Student: The target is a DUF3343 domain-containing protein from Eubacteriales, possibly just one domain of it, and the binder is an 88-residue minibinder.

Target sequence: MERTEFYVISFENTHSAMEAQKILRPRYSITVIPTLREVSQSCGISVMLPPMDQQEAITAANSLGMEKGMFQLYFAKGDKNHRQVEAIQI

Starting binder: MRRYIELFERILFLLSPAYRDQVRAAIDWIIEQASDDEEDLDRYISNVVEYIIEQMKESGDTTMDFDEKVRRRLRRIVREYIREKRNQ

Co-folded model of the target and the binder:
Amino acid sequence: MERTEFYVISFENTHSAMEAQKILRPRYSITVIPTLREVSQSCGISVMLPPMDQQEAITAANSLGMEKGMFQLYFAKGDKNHRQVEAIQI
Amino acid sequence: MRRYIELFERILFLLSPAYRDQVRAAIDWIIEQASDDEEDLDRYISNVVEYIIEQMKESGDTTMDFDEKVRRRLRRIVREYIREKRNQ
């Protein structure tokens, strides 16, 4: 089933992505995905959040307790051929 | 003809169970959600390979040097795994 809207967190490096997985996994039904081509972050692995609203996504991202430069929250919408990605200020 | 499925599953058993599941989910995403562009596919495969390498380093009991030759072999294994999965 194709999701057309989701929040995704990208990371500065793979170590941070792996740590985020450990922090978020007990609380959220996350899915690891390769970083979307529309995202210009350096790490190639991102964490897709389960369906939720924007405030819930902001709360999840902030629960990581990481320095601001280590992660970024995005909202993705559209199908695989026409996806738009918006950075969300947290 | 299912040689790479078996080979990749053996590689996954080097990872903790949670990491195995996450790598499978990432590859399932590629199979279902990647565009038909070969450059996108290659980029996503490289990203998953780096993810696998970092998990192997964290799991600990390896003195393996993860040089470019190892990376090329892992990329080929993942690429062939995806091709075999798409033909199921």
């Amino acid at each position: 089933m194709e999701r057309t809207e989701f929040y995704v967190i990208s990371f500065e490096n793979t170590h941070s992505a792996m740590e985020a997985q450990k922090i978020l996994r007990p609380r959220y039904s996350i899915t690891v995905i390769p970083t979307l081509r529309e995202v210009s972050q350096s790490c190639g692995i991102s964490v897709m959040l389960p369906p939720m609203d924007q405030q819930e996504a902001i709360t999840a991202a902030n629960s990581l307790g990481m320095e601001k430069g280590m992660f970024q929250l995005y909202f993705a919408k559209g199908d695989k051929n026409h996806r738009q990605v918006e950075a969300i200020q947290i | 003809m299912r040689r790479y499925i078996e080979l990749f599953e053996r590689i996954l058993f080097l990872l903790s169970p949670a990491y195995r599941d996450q790598v499978r989910a990432a590859i399932d995403w590629i199979i279902e959600q990647a565009s038909d562009d070969e450059e996108d596919l290659d980029r996503y495969i490289s990203n998953v390979v780096e993810y696998i390498i970092e998990q192997m380093k964290e799991s600990g009991d390896t003195t393996m040097d993860f040089d470019e030759k190892v990376r090329r072999r892992l990329r080929r294994i993942v690429r062939e795994y995806i091709r075999e999965k798409r033909n199921q």

What does the site look like?

Tutor: The binder's second and third helices lie against a hydrophobic patch formed by target strand residues Val32, Ile33, Pro34 and Ile45. Beside it are a target helix carrying Met18, Gln21 and Lys22 and a loop carrying Leu36 and Arg37. All the structures and binding effects we discuss are computed, not measured.

Student: What does W29Y+E32H do?

Tutor: It is predicted to be deleterious. Binder Trp29 lies against target Ile33, Pro34 and Leu36. Tyrosine adds a hydrogen bond to target Arg83 but loses Leu36, so the smaller ring may cover the patch less well. His32 also gives up binder Glu32's faint contact with target Lys80.

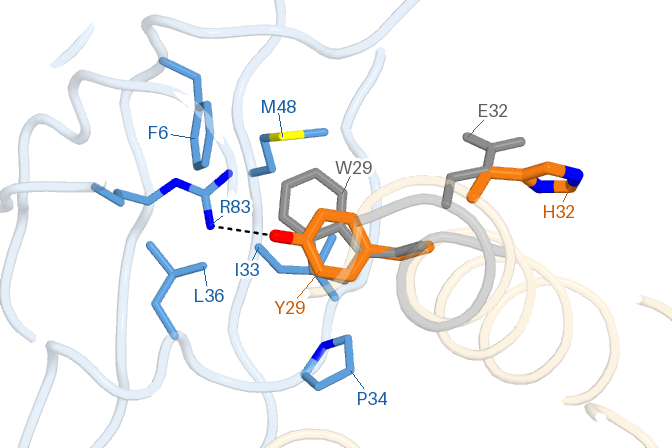
W29Y+E32H near target Ile33, Pro34, Leu36 and Arg83, with old side chains gray, new ones orange and target residues blue. Only one of the repeated predictions is pictured each time, with dashes for its possible hydrogen bonds; some don't hold up in repeat predictions, and the text doesn't count them.

Student: And E32Y+R43Q?

Tutor: This variant ranks worse. Binder position 32 still only grazes target Lys80, and Gln43 drops a marginal contact with target Arg37. Farther off, binder Tyr51 packs less on the target helix and Glu58 loses its salt bridge to target Lys22, for no clear local reason.

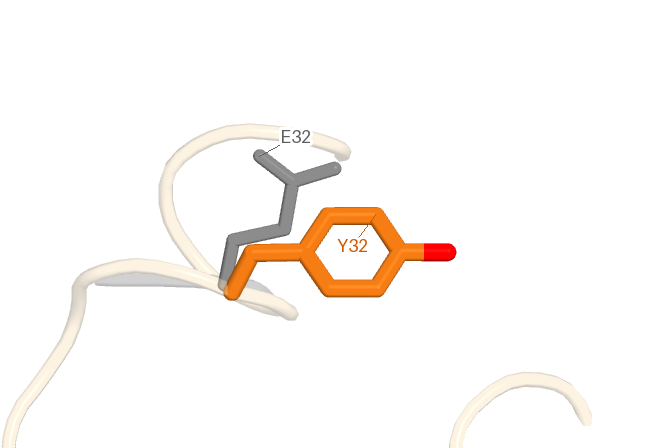
E32Y, with no target residue close enough to be drawn.

Student: What about A26N+N47L?

Tutor: It is a far poorer predicted binder, with no reliable placement on the target. Binder Ala26 sits against target Val32, and Asn47 hydrogen-bonds to the backbone of target Gly44. Leucine's side chain cannot make that bond, and asparagine may fit badly at 26; either could be responsible.

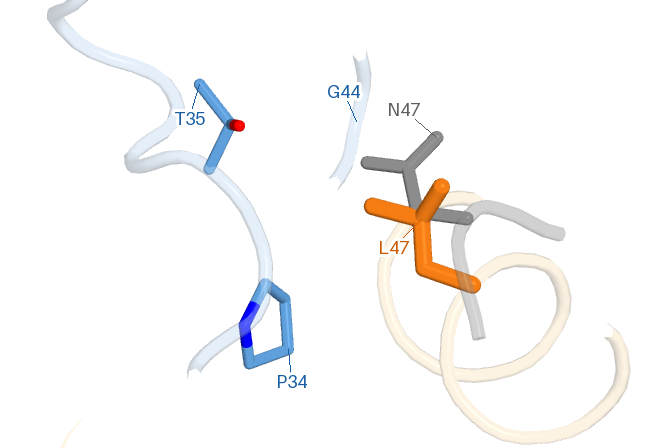
N47L beside target Pro34, Thr35 and Gly44.

Student: How does I30K+E58I fare?

Tutor: It ranks far worse, and the binding mode becomes uncertain. Binder Ile30 rests on target Pro34, probably an awkward place for a charge. Meanwhile, isoleucine cannot replace binder Glu58's salt bridge to target Lys22.

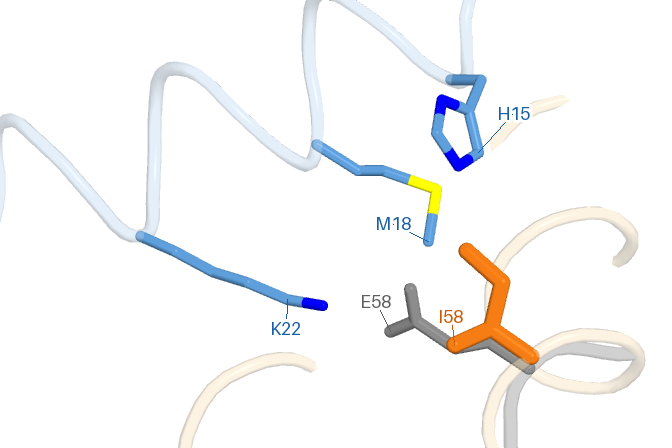
E58I laid onto the baseline's pose, near target His15, Met18 and Lys22.

Student: Next is E32K+Y51N.

Tutor: The modelled interface deteriorates sharply. Binder Tyr51 spans target Met18, Gln21, Val32 and Ile45, hydrogen-bonding to Gln21, whereas asparagine reaches only Ile45. Losing the ring is a likely cause, though binder Lys32 also reverses a charge near target Lys80 and makes no lasting contact.

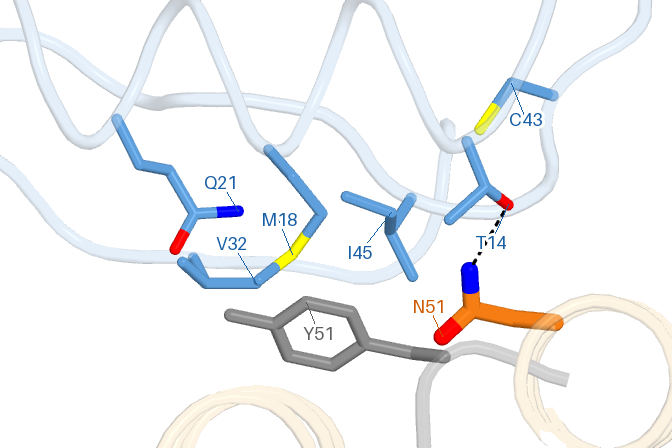
Y51N among target Met18, Gln21, Val32 and Ile45.

Student: What happens with A34R+D40Y?

Tutor: It is predicted to be strongly deleterious, leaving no trustworthy pose. Tyrosine removes the charge behind binder Asp40's salt bridge to target Arg37. Arginine, replacing Ala34 in the binder's loop, brings a positive charge near target Lys80. Both plausibly suit this basic region poorly.

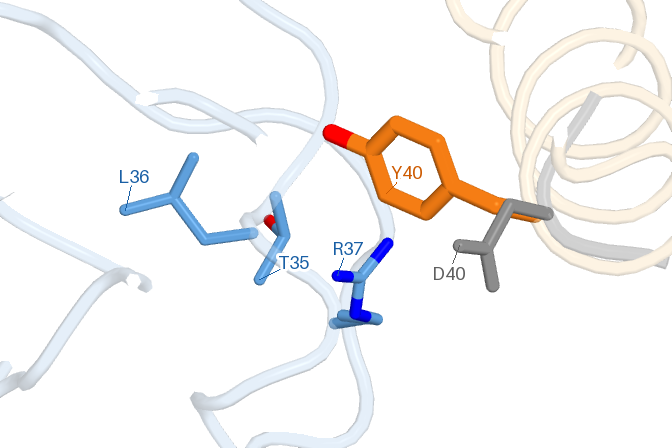
D40Y laid onto the baseline's pose, beside target Thr35, Leu36 and Arg37.

Student: And W29L+D40Q?

Tutor: This ranks far worse too, with no dependable model of the complex. Leucine offers less surface than binder Trp29 to target Ile33, Pro34 and Leu36, and neutral Gln40 cannot form a salt bridge with target Arg37. Their effects can't be separated.

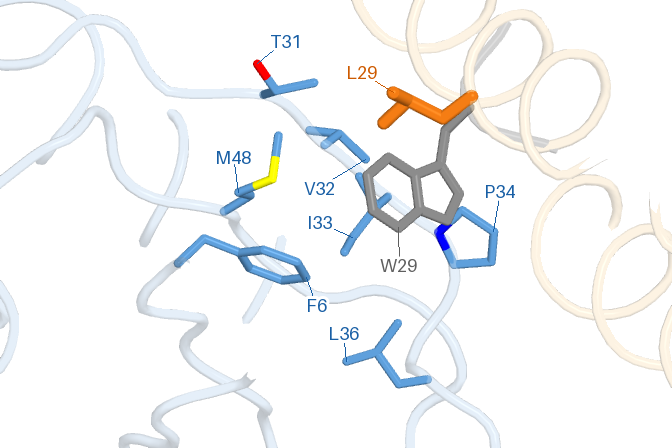
W29L laid onto the baseline's pose, near target Ile33, Pro34, Leu36 and Met48.

Student: What does E32D+D40E give?

Tutor: A better predicted binder, which becomes the baseline. Binder Glu40 keeps the packing and salt bridge with target Arg37, Asp32 still brushes target Lys80, and binder Tyr44 gains contact with target Leu36. Both charges survive, so perhaps the altered side-chain lengths let the binder settle more comfortably.

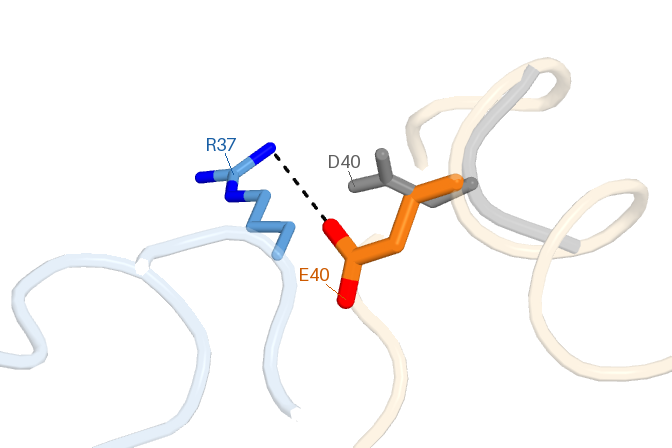
D40E beside target Arg37.

Student: How about Q22L+A34G?

Tutor: It is predicted to be neutral, so the baseline stays. Binder Leu22 trades glutamine's packing on target Val32 for glancing contacts, and Gly34 remains at the edge of target Lys80. Binder Asp36 gains a salt bridge to Lys80 while Asp37 loses one to target Arg37, changes that may offset each other.

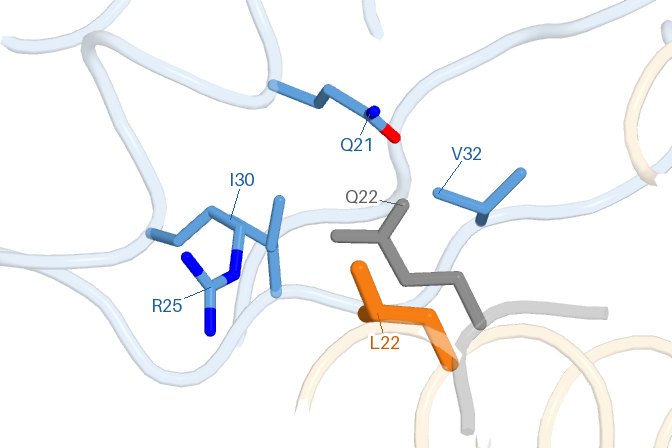
Q22L near target Gln21, Arg25, Ile30 and Val32.

Student: And A34I+Q55E?

Tutor: The modelled interface deteriorates greatly. The backbone of binder Ile34 gains a hydrogen bond to target Lys80, but binder Glu40 and Tyr44 lose their packing on target Arg37 and Leu36, respectively. Bulk in the binder's loop may disturb that region. Binder position 55 hardly touches target Met18 before or after, though its new charge could matter.

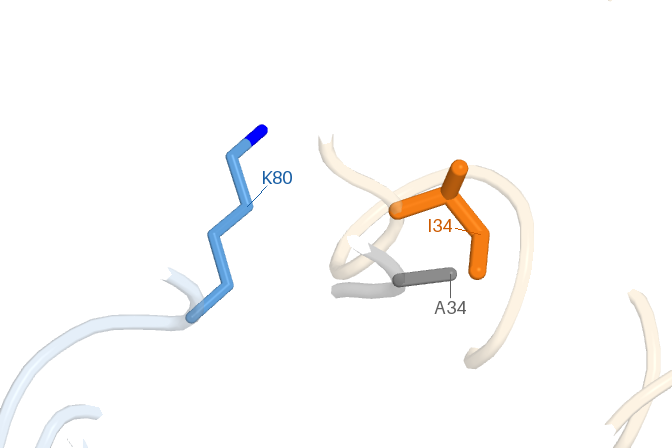
A34I beside target Lys80.

Student: What comes of N47T+Y51F?

Tutor: It ranks far worse. Binder Thr47 contacts target Pro34 and Ile45 but gives up asparagine's bond to the Gly44 backbone. Binder Phe51 keeps the hydrophobic contacts but lacks the hydroxyl that bonds to target Gln21. Binder Tyr44 also loses its bond to the target Arg37 backbone. Greasy contact apparently doesn't replace these polar links.

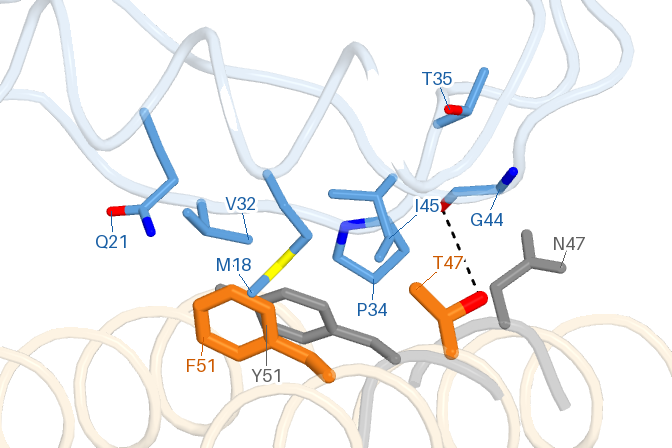
N47T+Y51F among target Met18, Gln21, Val32, Pro34, Gly44 and Ile45.

Student: What about R43M+V48H?

Tutor: It is a poorer predicted binder. Binder Met43 lies more closely against target Arg37 than arginine does, and neither valine nor histidine at 48 holds a target contact. Binder Gln22 leaves target Val32, and Glu54 shifts from target Thr14 to Met18. These contacts don't clearly explain the decline.

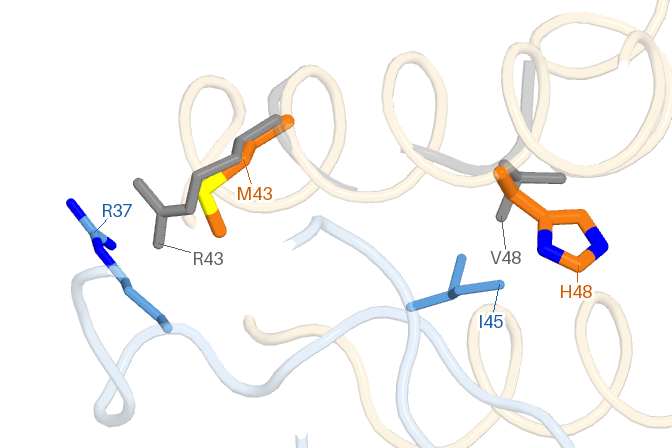
R43M+V48H near target Arg37 and Ile45.

Student: Next is Q33N+Q55L.

Tutor: The modelled interface improves, and both mutations carry forward. The contacts don't show why. Binder Gln33 hydrogen-bonds to target Glu2 and Arg83 in the outgoing baseline, while Asn33 only skims target Arg3, Lys80 and Arg83. Binder Leu55 is still barely in reach of target Met18, although leucine is a reasonable neighbour for methionine and favors helices.

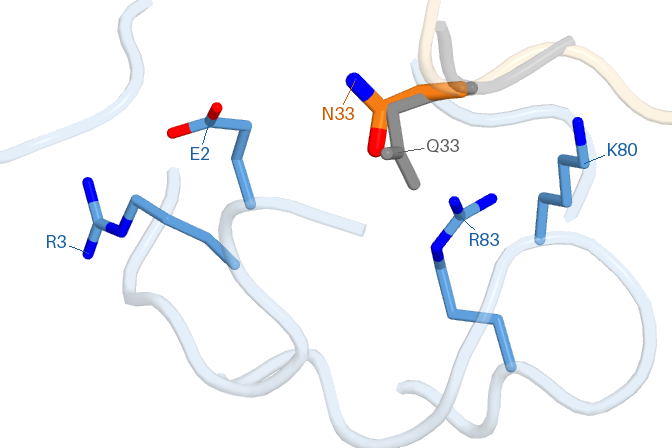
Q33N near target Glu2, Arg3, Lys80 and Arg83.

Student: How does A26P+Y51F do?

Tutor: It is predicted to be strongly deleterious. Binder Pro26 presses closer to target Val32, Ile33 and Pro34, but proline tends to distort a helix. Binder Phe51 loses target Gln21 and Val32 and turns toward Thr14 and Met18, while binder Asn47 loses its bond to target Gly44. Phenylalanine has fared badly with both its partner mutations, but isn't seen alone.

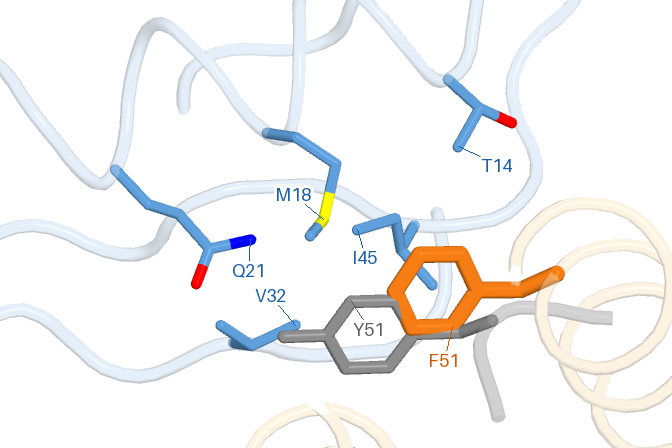
Y51F among target Thr14, Met18, Gln21, Val32 and Ile45.

Student: And A26E+R43A?

Tutor: It ranks far worse. Binder Glu26 gains a salt bridge to target Arg25 and a bond to the Val32 backbone, and binder Ala43 touches target Ile45. But binder Asp37 and Tyr44 lose their polar links to target Arg37, as Asn47 does to Gly44. The local gains seem to come with a costly shift in pose.

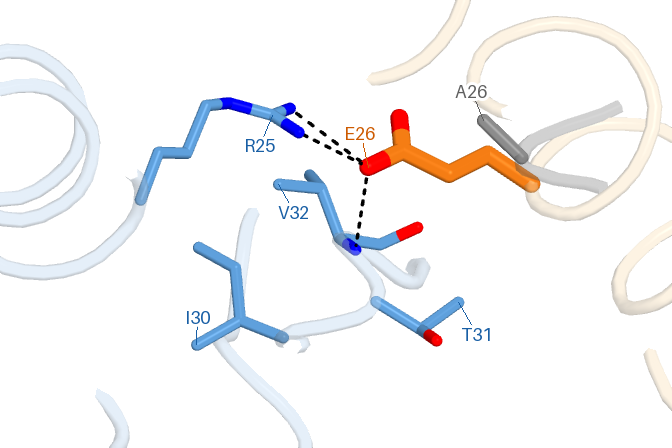
A26E near target Arg25, Thr31 and Val32, with the old binder laid onto the new pose.

Student: What does Q22M+N33L do?

Tutor: The predicted ranking is about unchanged, and neither mutation is kept. Binder Met22 exchanges a hydrogen bond to target Gln21 for packing on Gln21 and Arg25, and Leu33 leans on target Lys80. Binder Tyr51 loses its own bond to Gln21 but, along with Leu55, gains contact with target Met18. Packing may compensate for the lost bonds.

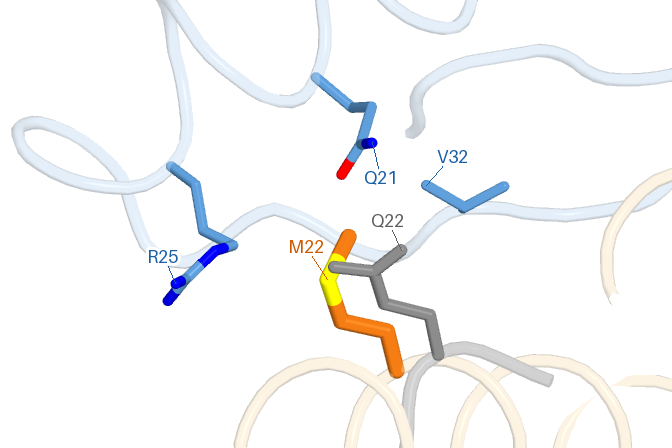
Q22M near target Gln21, Arg25 and Val32.

Student: And Q22L+A26S?

Tutor: It is predicted to be beneficial and becomes the baseline. Binder Leu22 gives up the bond to target Gln21 and lies along Arg25. Ser26 hydrogen-bonds to the backbone of target Val32, where alanine makes only light contact, and is perhaps small enough to do so without displacing the binder. Binder Tyr51 and Leu55 gain packing on target Met18, while Tyr51 again loses its Gln21 bond. Q22L with A34G is neutral, which points toward serine without isolating it.

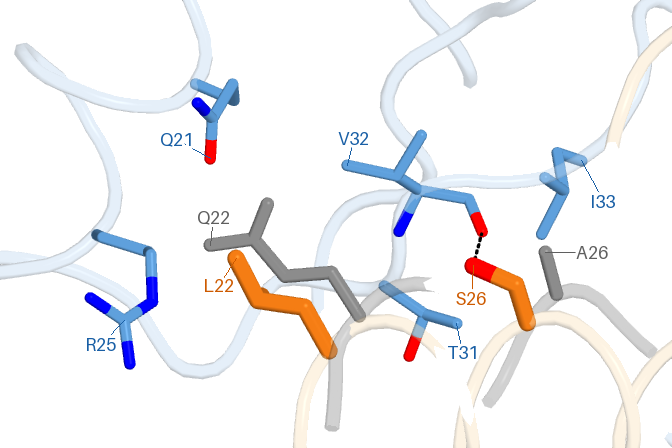
Q22L+A26S near target Gln21, Arg25, Thr31, Val32 and Ile33.

Student: What about A18G+E54A?

Tutor: This variant is predicted to be neutral and isn't carried forward. Binder position 18 only grazes target Arg25 either way. Binder Ala54 loses target Thr14 but keeps Met18, which binder Glu58 now touches too. The Thr14 contact looks dispensable.

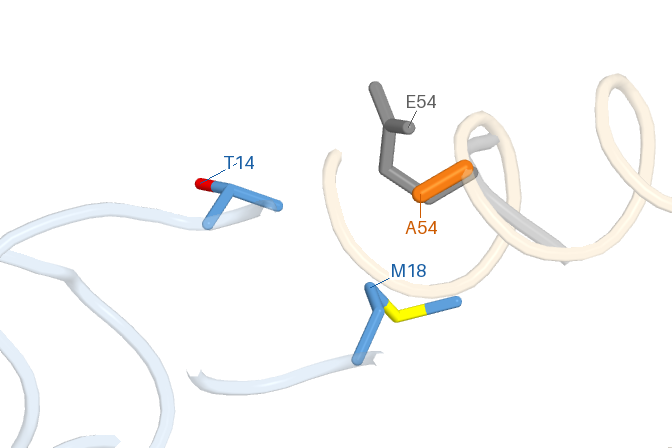
E54A beside target Thr14 and Met18.

Student: And Y19N+Y44A?

Tutor: It ranks about the same, so the baseline stands. Binder Ala44 keeps target Pro34 but loses Leu36 and the bond to the Arg37 backbone. Binder Asn19 gains a hydrogen bond to target Arg25, where tyrosine only brushes Lys22. That may compensate, or Tyr44 may matter less than its contacts suggest.

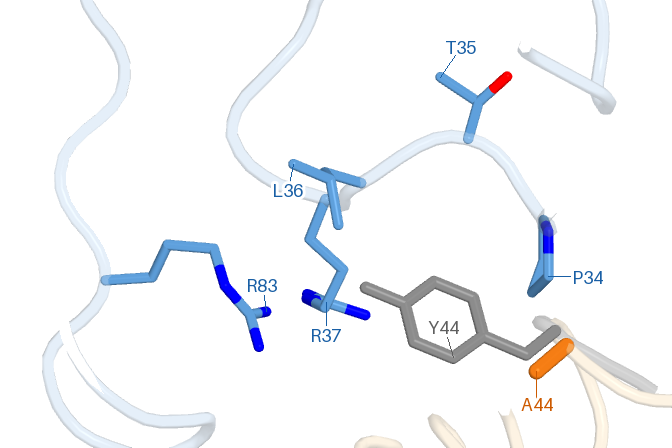
Y44A near target Pro34, Thr35, Leu36, Arg37 and Arg83.

Student: Which design is best overall?

Tutor: The one combining Q22L+A26S+E32D+Q33N+D40E+Q55L. It is a far better predicted binder than the starting design, with a confidently modelled interface.

Final binder: MRRYIELFERILFLLSPAYRDLVRASIDWIIDNASDDEEELDRYISNVVEYIIELMKESGDTTMDFDEKVRRRLRRIVREYIREKRNQ

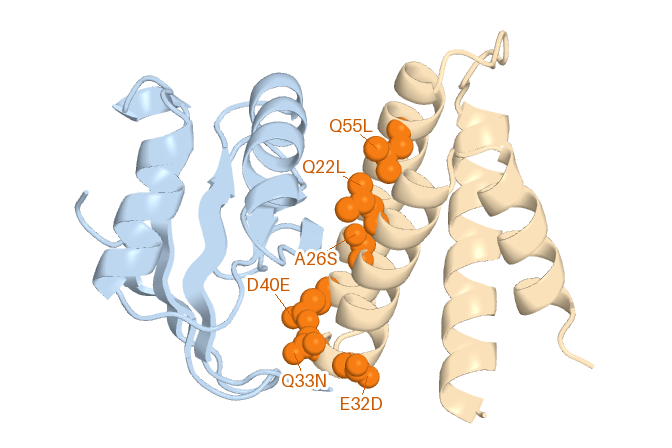
The whole final complex, with the target pale blue, the binder pale orange and side chains that differ from the start as orange spheres.

Student: So what does this target want from a binder?

Tutor: Mutations come in pairs here, so individual assignments are inferences. The predictions favor large aromatics over the hydrophobic patch: binder Trp29 on target Ile33, Pro34, Leu36 and Met48, and binder Tyr51 on target Met18, Val32 and Ile45. Tyr51's bond to target Gln21 appears optional. Binder Ile30 covers target Pro34, and leucines at 22 and 55 suit target Arg25 and Met18.

They also favor compact polar side chains that reach exposed target backbone, binder Ser26 to Val32 and Asn47 to Gly44. Acids at binder positions 40 and 58 pair with target Arg37 and Lys22, and Asp32 and Asn33 sit near the target's N-terminus. Binder positions 18, 19, 44 and 54 look more forgiving.

The predictions argue against shrinking binder residues 29 or 51, removing the charge at 40, replacing Asn47, putting lysine at 30, or placing proline or larger side chains at 26 and bulk at 34. A new contact seems worth little if it displaces the rest of the interface.